A helical minibinder against a Tenuifilum lipocalin

The target, a lipocalin family protein from Tenuifilum (possibly a single domain of it): MKTAAIKYLMLTVFLFSLSCSEDITTLAEIKEKLIGEWEWVQSEGGLSGTEVLTPETTGIYRYIKFNEKDTVLVWENNENVQTTSYCLQREESILKNRESIILTINYKYFNNNDTIILPMRYIIVKIGRTLILEEDVYDGYKHWYTRL

The starting design, a 67-residue minibinder: MSEEKREKRRRYPRLARQLRKAFEQLRSVKRAEAKSGSGSESAAELVAELEELIDEMAKDLQALQAQ

A model of the two together, with the target as the first chain:
């Protein structure tokens, strides 16, 4: 193998390995923490940035379950309203214009006998006893959940 | 990433969120109507308006994805 070819291969492998290894390890840790059930506490934001939505003000009791098979389930008032896929990626956020951990939920809706998939991107702001998801869109909402 | 692709990245999530919200509003209206059993004309009008809005936004979203 020629010396120049070895340099290019080693550089390519190094860059690829650094990015993949670091991202995969971090995403795996985040996914492990995300798996489980979460109760919706409140949402804050909207056009004014000051709207506060709670179960009391909306009449909506929501919980979300993430499983290890990349499936997310959402219940509202004892009705399963979503059973769909999710993924985690290390991507540039639209809202913050910097690399972030992006949770995408592929919301599923039915319209005129068609299925419509509406992906929603969330920035994971915090994940522990509290999960904070910020919609990766201008004038969106930030959502607080507590681990069940 | 091109300027056009970056702009699409910004518009698509916003439109998708609005469409999701419209679907959720429609579900909420239908749930309230079923609970009350009233079937009021104002509820029927709201359902029709939401269905039309959803159709329009779904077409916009599809057009955005095509180009």
């Amino acid at each position: 193998m020629k010396t120049a070819a070895i340099k290019y291969l080693m550089l390519t492998v190094f860059l690829f390995s650094l990015s993949c290894s670091e991202d995969i390890t971090t995403l795996a840790e985040i996914k492990e923490k995300l798996i489980g059930e979460w109760e919706w506490v409140q949402s804050e934001g909207g056009l004014s940035g000051t709207e506060v939505l709670t179960p009391e003000t909306t009449g909506i009791y929501r919980y979300i379950k993430f499983n290890e098979k990349d499936t997310v389930l959402v219940w509202e008032n004892n009705e399963n309203v979503q059973t769909t896929s999710y993924c985690l990626q290390r991507e540039e956020s639209i809202l913050k214009n910097r690399e972030s951990i992006i949770l995408t939920i592929n919301y599923k809706y039915f319209n005129n006998n068609d299925t419509i998939i509406l992906p929603m991107r969330y920035i994971i702001v915090k994940i522990g006893r509290t999960l904070i998801l910020e919609e990766d869109v201008y004038d969106g909402y930030k959502h607080w959940y507590t681990r069940l | 990433m091109s300027e056009e692709k970056r702009e699409k990245r910004r518009r698509y999530p916003r439109l998708a969120r609005q469409l999701r919200k419209a679907f959720e509003q429609l579900r909420s209206v239908k749930r309230a109507e079923a609970k009350s059993g009233s079937g009021s004309e104002s509820a029927a009008e709201l359902v029709a308006e939401l269905e039309e809005l959803i159709d329009e936004m779904a077409k916009d979203l599809q057009a955005l994805q095509a180009q």

The site lay mainly on the target's strands and the loops adjoining them. It offered aromatic and aliphatic side chains, including Y107, Y109, I116, L118 and M120, together with the glutamates E76, E79, E92 and E135. The binder addressed this surface chiefly with its first helix.

All structures and binding outcomes described here were computed, and none was measured. Each round altered the baseline, meaning the best design up to that point, and was compared with it.

Round 1. Binder residue L19, in the first helix, rested against the target's L118 and was altered by the substitution L19N. The predicted grip on the target was greatly loosened, and the baseline stood. No reliable bound arrangement emerged. Asparagine is close to leucine in size but polar, and a leucine partner probably offered its amide nothing in return for the water it would shed.

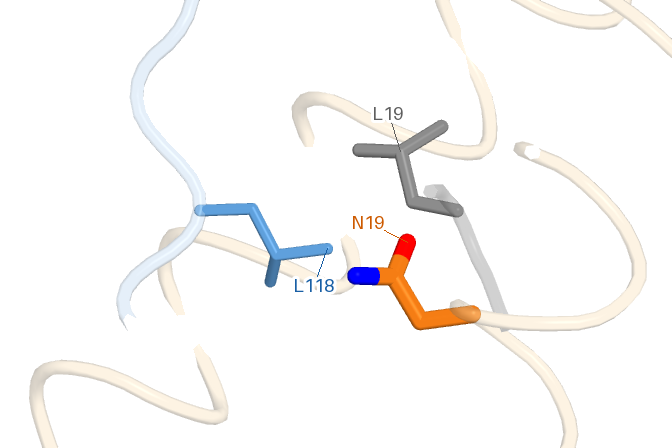
The L19N substitution beside target L118, with the old side chain in gray, the new one in orange and the target in blue. Dashes in these pictures mark polar contacts in a single prediction; the discussion ignores those that don't recur across predictions.

Round 2. L19D put a carboxylate in place of the same leucine, the partner of target L118. Modelling placed it far below the baseline, and it was discarded. Again the binder found no dependable position. A charge is still costlier to bury than an amide, and the two results together suggested that this position needed a nonpolar side chain.

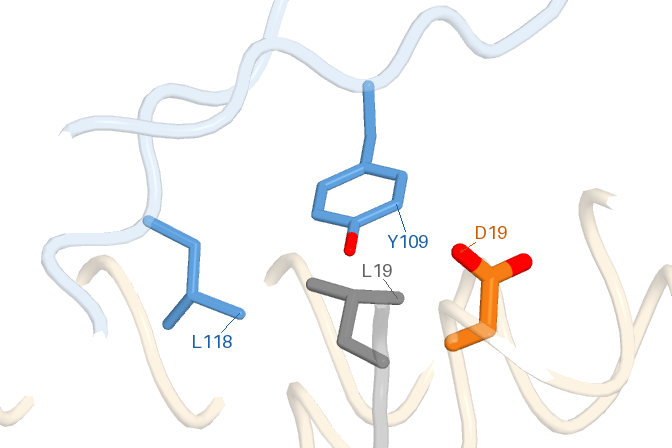
L19D with target residues Y109 and L118.

Round 3. F23L and R27Q were made together in the first helix. F23 had lain against target Y109, N111, I116 and L118, while R27 had formed a salt bridge with E76 and leaned on V81. Engineered into the baseline, the pair roughly preserved predicted binding and was not adopted. L23 kept Y109 and I116, and Q27 only grazed K108, Y109 and F110. The smaller hydrophobic residue apparently retained enough of the contact, and the salt bridge seemed dispensable here, although neither change was tested alone.

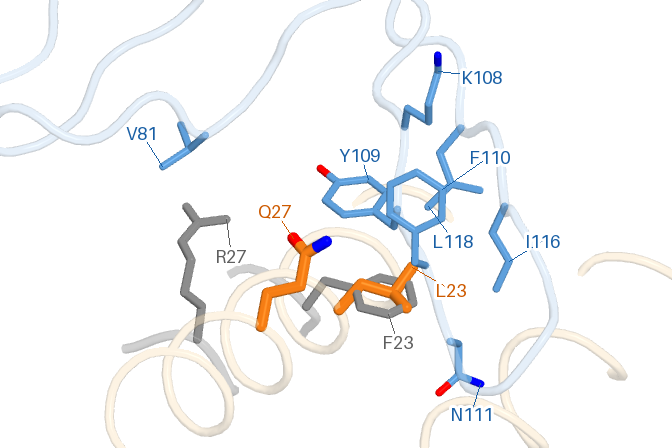
F23L and R27Q among target residues V81, Y109, N111, I116 and L118.

Round 4. The first helix was altered by S28R, at a serine that had no lasting contact with the target. The computed grip was thereby tightened, and this design became the baseline. R28 lay against target I60 and formed a salt bridge with E76, despite the nearby positive charge of R62. In addition, binder E24 settled against Y109 and binder R27 paired with E79. The long arginine probably helped by reaching an acidic patch that serine was too short to use.

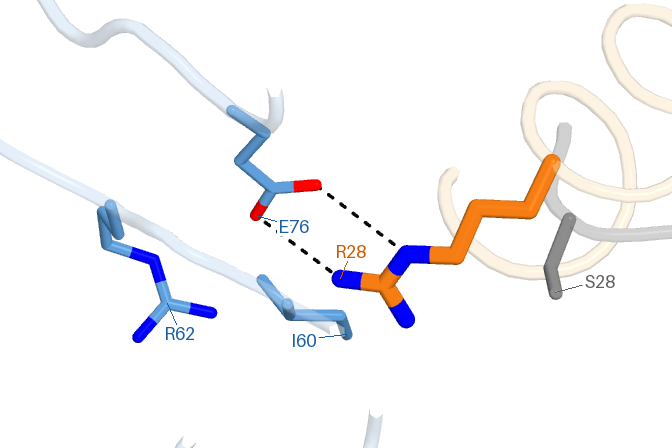
S28R with target residues I60, R62 and E76.

Round 5. Q62A shortened a glutamine in the binder's second helix that had no regular partner on the target. The prediction placed it about level with the baseline, which was kept. The alanine made no lasting contact either. Both residues suit a helix, so little change was to be expected away from the interface.

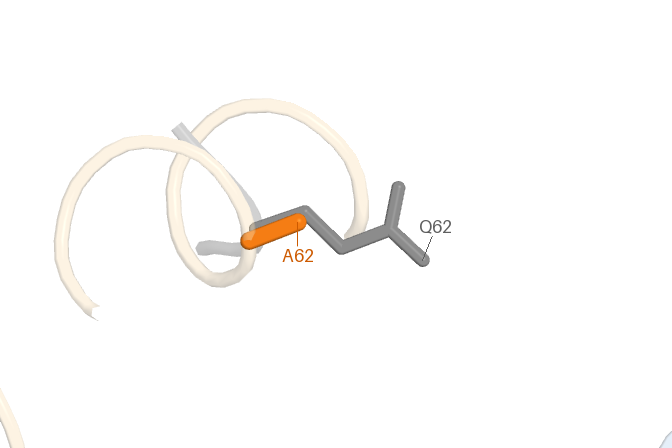
Q62A, with no target residue near enough to be drawn.

Round 6. A16F and R28H were combined in the first helix. A16 had just brushed target L118, and R28 had lain on I60, close to R62 and paired with E76. Introduced into the baseline, they weakened predicted binding and were dropped. F16 reached Y107, L118 and M120, but H28 lost hold of the target and the binder shifted. Its R6 and R9 met Y138 and its R10 paired with D139, while R20 left Y107 and Y109, and F23 left I116. The bulky ring may have displaced the helix, the lost salt bridge may have released it, or both.

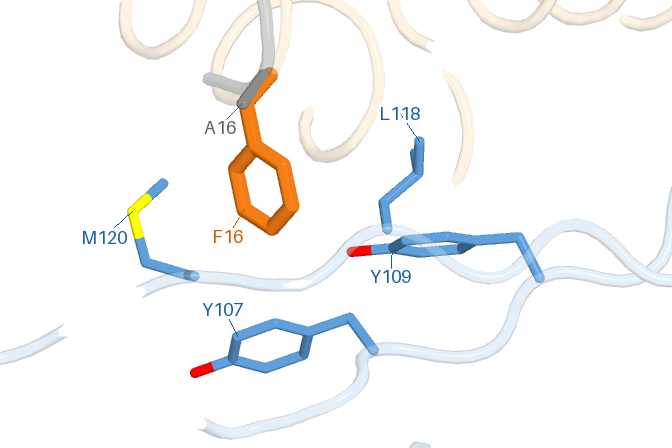
A16F near target Y107, Y109, L118 and M120, with the old binder overlaid on the new pose.

Round 7. R9E and R20E reversed two charges on the first helix. R9 had only skimmed target I94, whereas R20 had lain across Y107, Y109, L118 and M120 and hydrogen-bonded to the backbone of P119. The modelled grip was greatly loosened, and the baseline remained. No credible complex was obtained. Acidic side chains plausibly suited this glutamate-bearing surface poorly, and R20 had more contact to lose, but the two effects could not be separated.

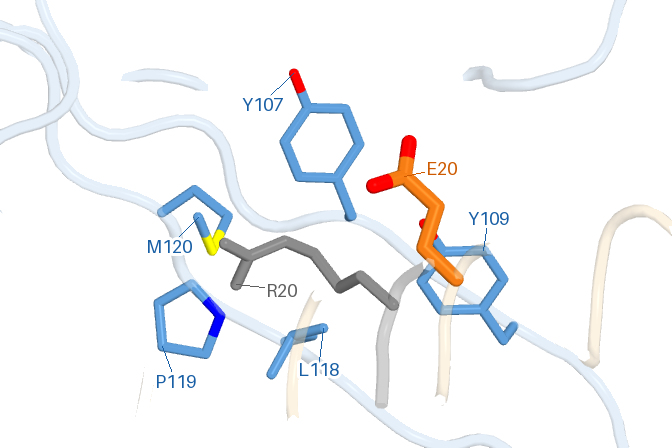
R20E with target residues Y107, Y109, L118, P119 and M120.

Round 8. E24T replaced a first-helix glutamate that both hydrogen-bonded to target Y109 and rested against it. The calculation placed it far below the baseline, and it was rejected. The binder had no well-defined placement. Threonine was probably too short to keep the hydrogen bond, and its branching near the backbone also makes it a poorer helix former.

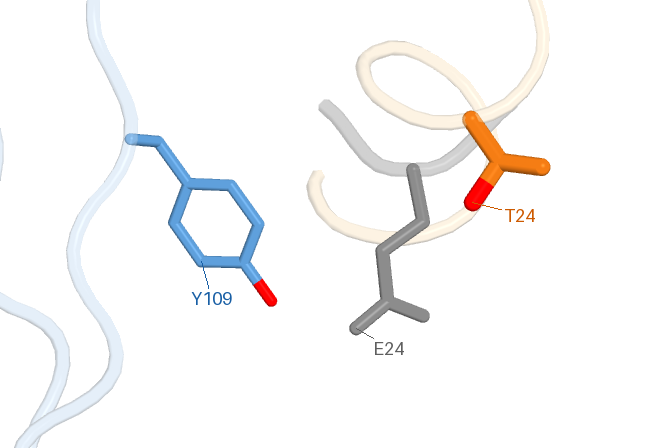
E24T beside target Y109.

Round 9. P13H exchanged a first-helix proline that made only glancing contact with target I94 and V137. Built into the baseline, it tightened predicted binding and was carried forward. H13 sat against I94 and R121. Nearby, binder R6 gained a salt bridge with E92 and R10 reached I94, although R9 came close to the like charge of R121. The imidazole probably supplied surface that proline lacked, and restoring a backbone NH may have steadied the helix.

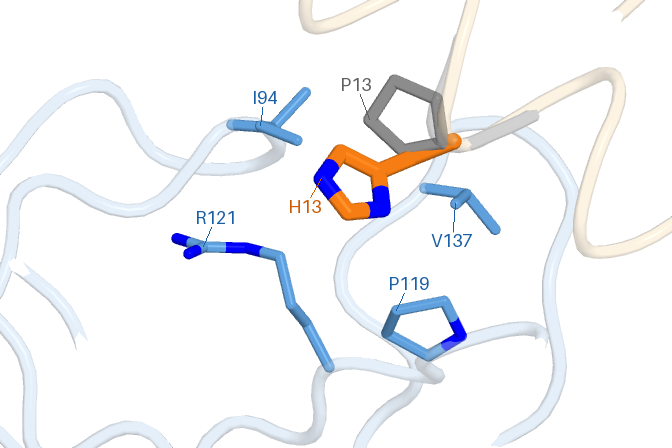
P13H among target I94, P119, R121 and V137, with the old binder overlaid on the new pose.

Round 10. The binder was altered by R31K, at a first-helix arginine that lay along target E79 and formed a salt bridge with it. Its predicted grip was thereby loosened, so R31 stayed. Lysine kept the salt bridge but not the close packing. Binder E24 also ceased to rest on Y109, while H13 picked up V137. Charge alone seemed insufficient here, perhaps because the broad guanidinium group provided a better fit.

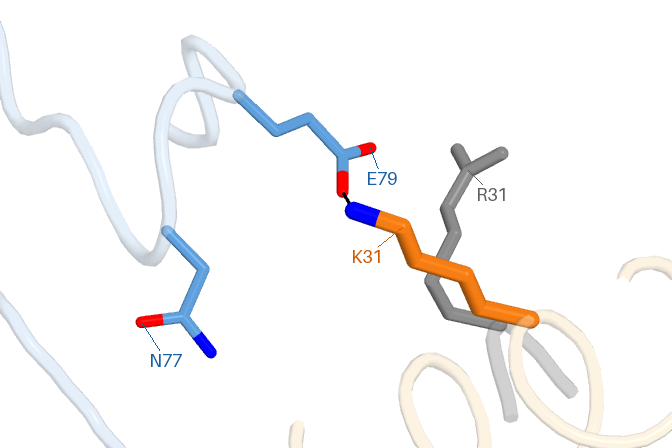
R31K with target residues N77 and E79.

Round 11. R6K and Y12W were made together early in the first helix, where R6 had paired with target E92 and Y12 had lightly touched P119. Modelling placed the variant below the baseline, and it was set aside. Locally it looked sound, since K6 kept the salt bridge and hydrogen-bonded to N97, and W12 lay against P119. Binder H13 also gained V137 and D55 bonded to N111, but R17 lost V137 and F23 lost L118. These mixed changes did not clearly explain the result or implicate either substitution.

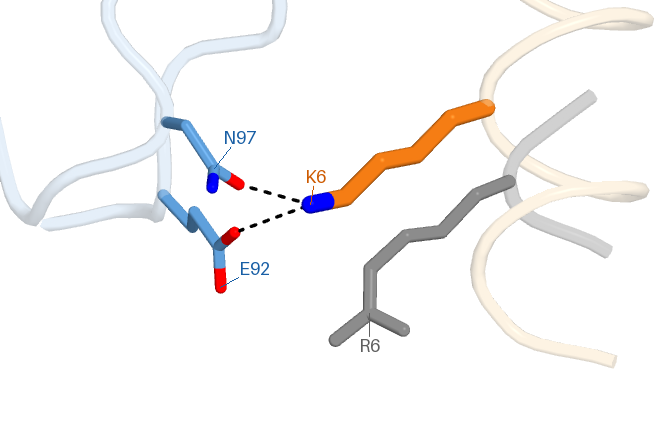
R6K with target residues E92 and N97.

Round 12. F23W enlarged the binder ring that lay among target Y109, N111, I116 and L118. Engineered into the baseline, it severely weakened predicted binding and was not kept. No trustworthy bound structure resulted. Since leucine had been tolerated here alongside R27Q, the likely reading was a space that accepted a smaller hydrophobic group but had no room for an indole.

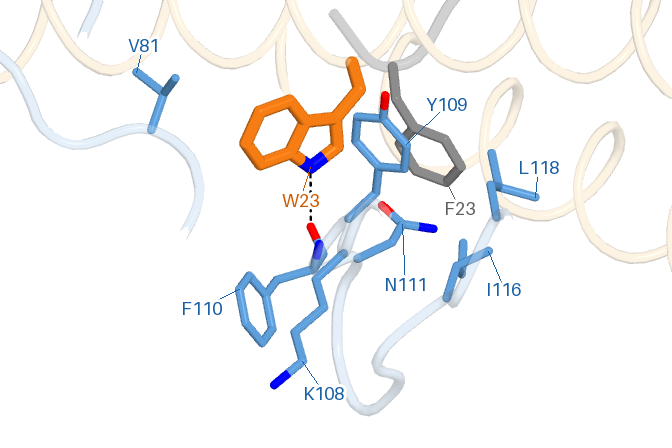
F23W among target residues including Y109, N111, I116 and L118.

Round 13. The first helix was altered by A16E, at an alanine on the fringe of target L118 and P119. The computed grip was loosened, and alanine was retained. E16 made no more contact than before, and the binder moved. Its R6 exchanged E92 for Y138 and R10 left I94, while H13 reached V137 and R20 hydrogen-bonded to Y109. Both designs with a larger residue at position 16 had shifted, suggesting that a small one let the helix sit best.

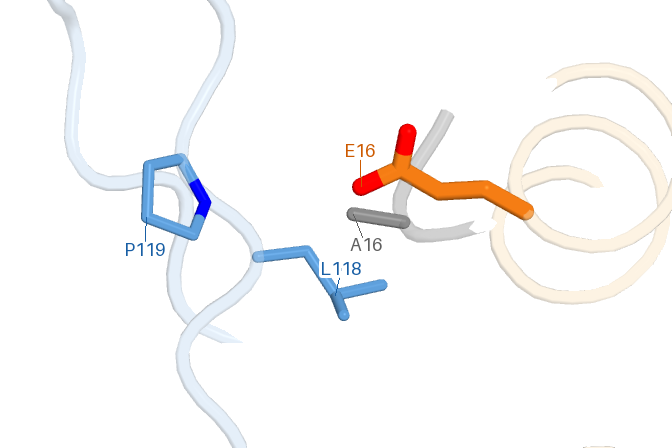
A16E beside target L118 and P119.

Round 14. L15V and R20K were combined in the first helix. L15 had no lasting target contact, and R20 rested on target Y107 and Y109. The prediction placed the pair above the baseline, and it became the new one. V15 remained clear of the target, while K20 kept both tyrosines and added M120. On the second helix, D55 gained hydrogen bonds to N111 and N112, although binder R17 lost M120 and F23 lost L118. Lysine preserved the positive charge and offered a slim aliphatic stem that may have fitted this patch better, but an indirect contribution from V15 could not be excluded.

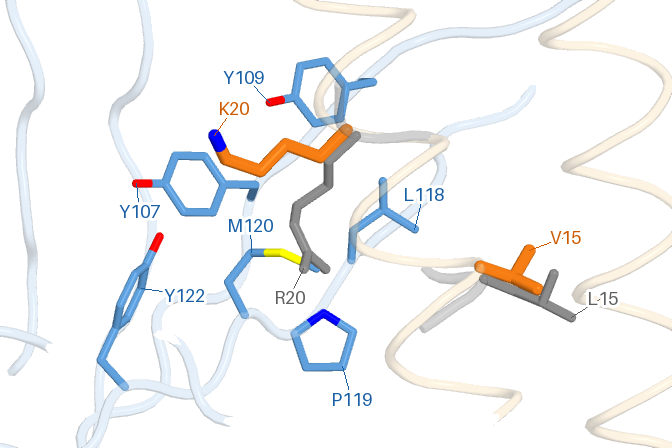
R20K and L15V, with target residues including Y107, Y109, L118 and M120.

Round 15. I54L exchanged a second-helix isoleucine, which scarcely reached target N111, for its isomer. Introduced into the baseline, it greatly weakened predicted binding and was discarded. L54 touched N111 just as faintly, so local contacts did not explain the loss. Farther away, binder M1 engaged E92 and R6 bonded to the backbone of I94, while H13 lost I94 and R17 no longer lay against E135 and V137. Altered packing between the helices was one possible cause.

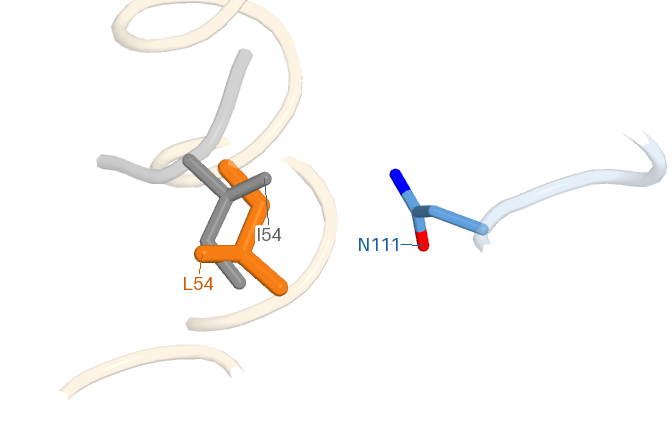
I54L beside target N111.

Round 16. The binder was altered by R17H, at a first-helix arginine that lay on target E135 and V137 and formed a salt bridge with E135. Its predicted grip stayed about as it was, and the baseline was unchanged. H17 gave up the salt bridge but kept both neighbours and added M120. The extra packing may have offset the lost charge pair.

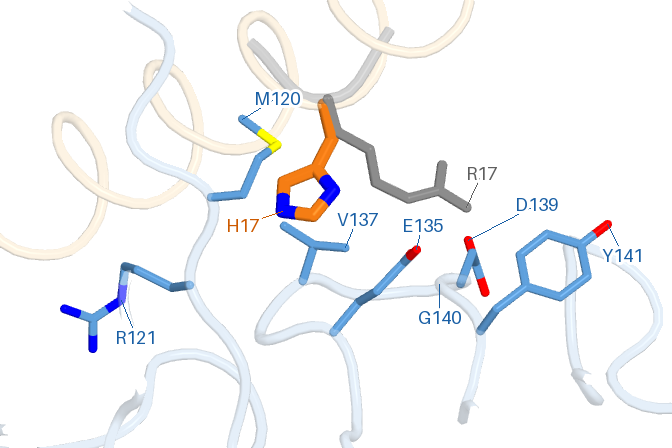
R17H among target residues including M120, R121, E135 and V137.

Round 17. E51Q neutralized a second-helix glutamate that had no persistent target contact. Modelling placed it roughly level with the baseline, and it was not adopted. Q51 hydrogen-bonded to target N111. An exposed hydrogen bond largely replaces bonds to water, which may be why it brought no clear gain.

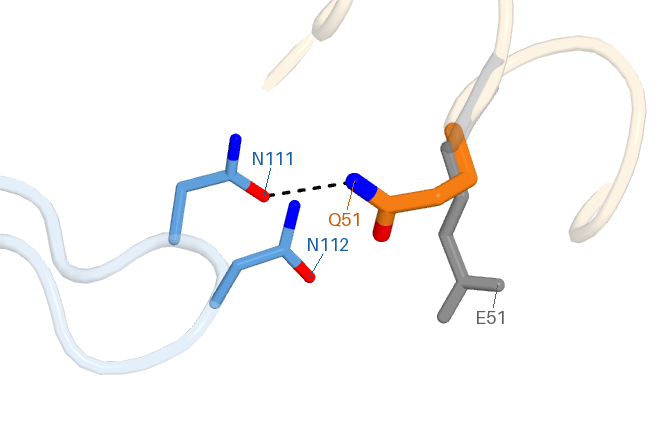
E51Q with target residues N111 and N112.

The best design was that of round 14, carrying P13H, L15V, R20K and S28R. It was predicted to bind far better than the starting design, and its interface was modelled with confidence.

Its sequence: MSEEKREKRRRYHRVARQLKKAFEQLRRVKRAEAKSGSGSESAAELVAELEELIDEMAKDLQALQAQ

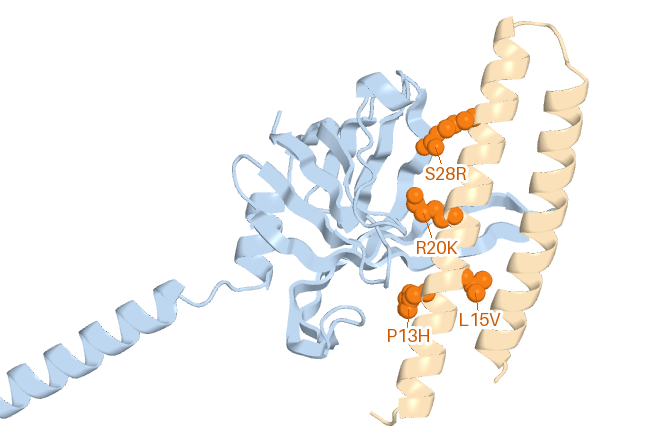
The whole final complex, with the target in pale blue, the binder in pale orange and the side chains that differ from the start as orange spheres.

The predictions favored a binder whose first helix carried a closely fitted hydrophobic centre. This meant a nonpolar residue at 19 against target L118, phenylalanine or possibly leucine at 23 against Y109 and I116, and a small residue at 16. Beside these, they favored lysine at 20, seen together with V15, across Y107, Y109 and M120, and glutamate at 24 to bond with Y109.

At the ends of that helix, the predictions favored arginines facing the target's acids, with R28 at E76, R31 at E79 and R6 at E92, and histidine at 13 against I94 and R121. Positions 17 and 27 appeared less dependent on their salt bridges. The second helix contributed through D55, bonded to N111 and N112, and fared better with isoleucine than leucine at 54. The changes to avoid, on these predictions, were polar residues at 19, tryptophan at 23, threonine at 24, lysine at 31, larger side chains at 16, and the joint reversal of charge at 9 and 20.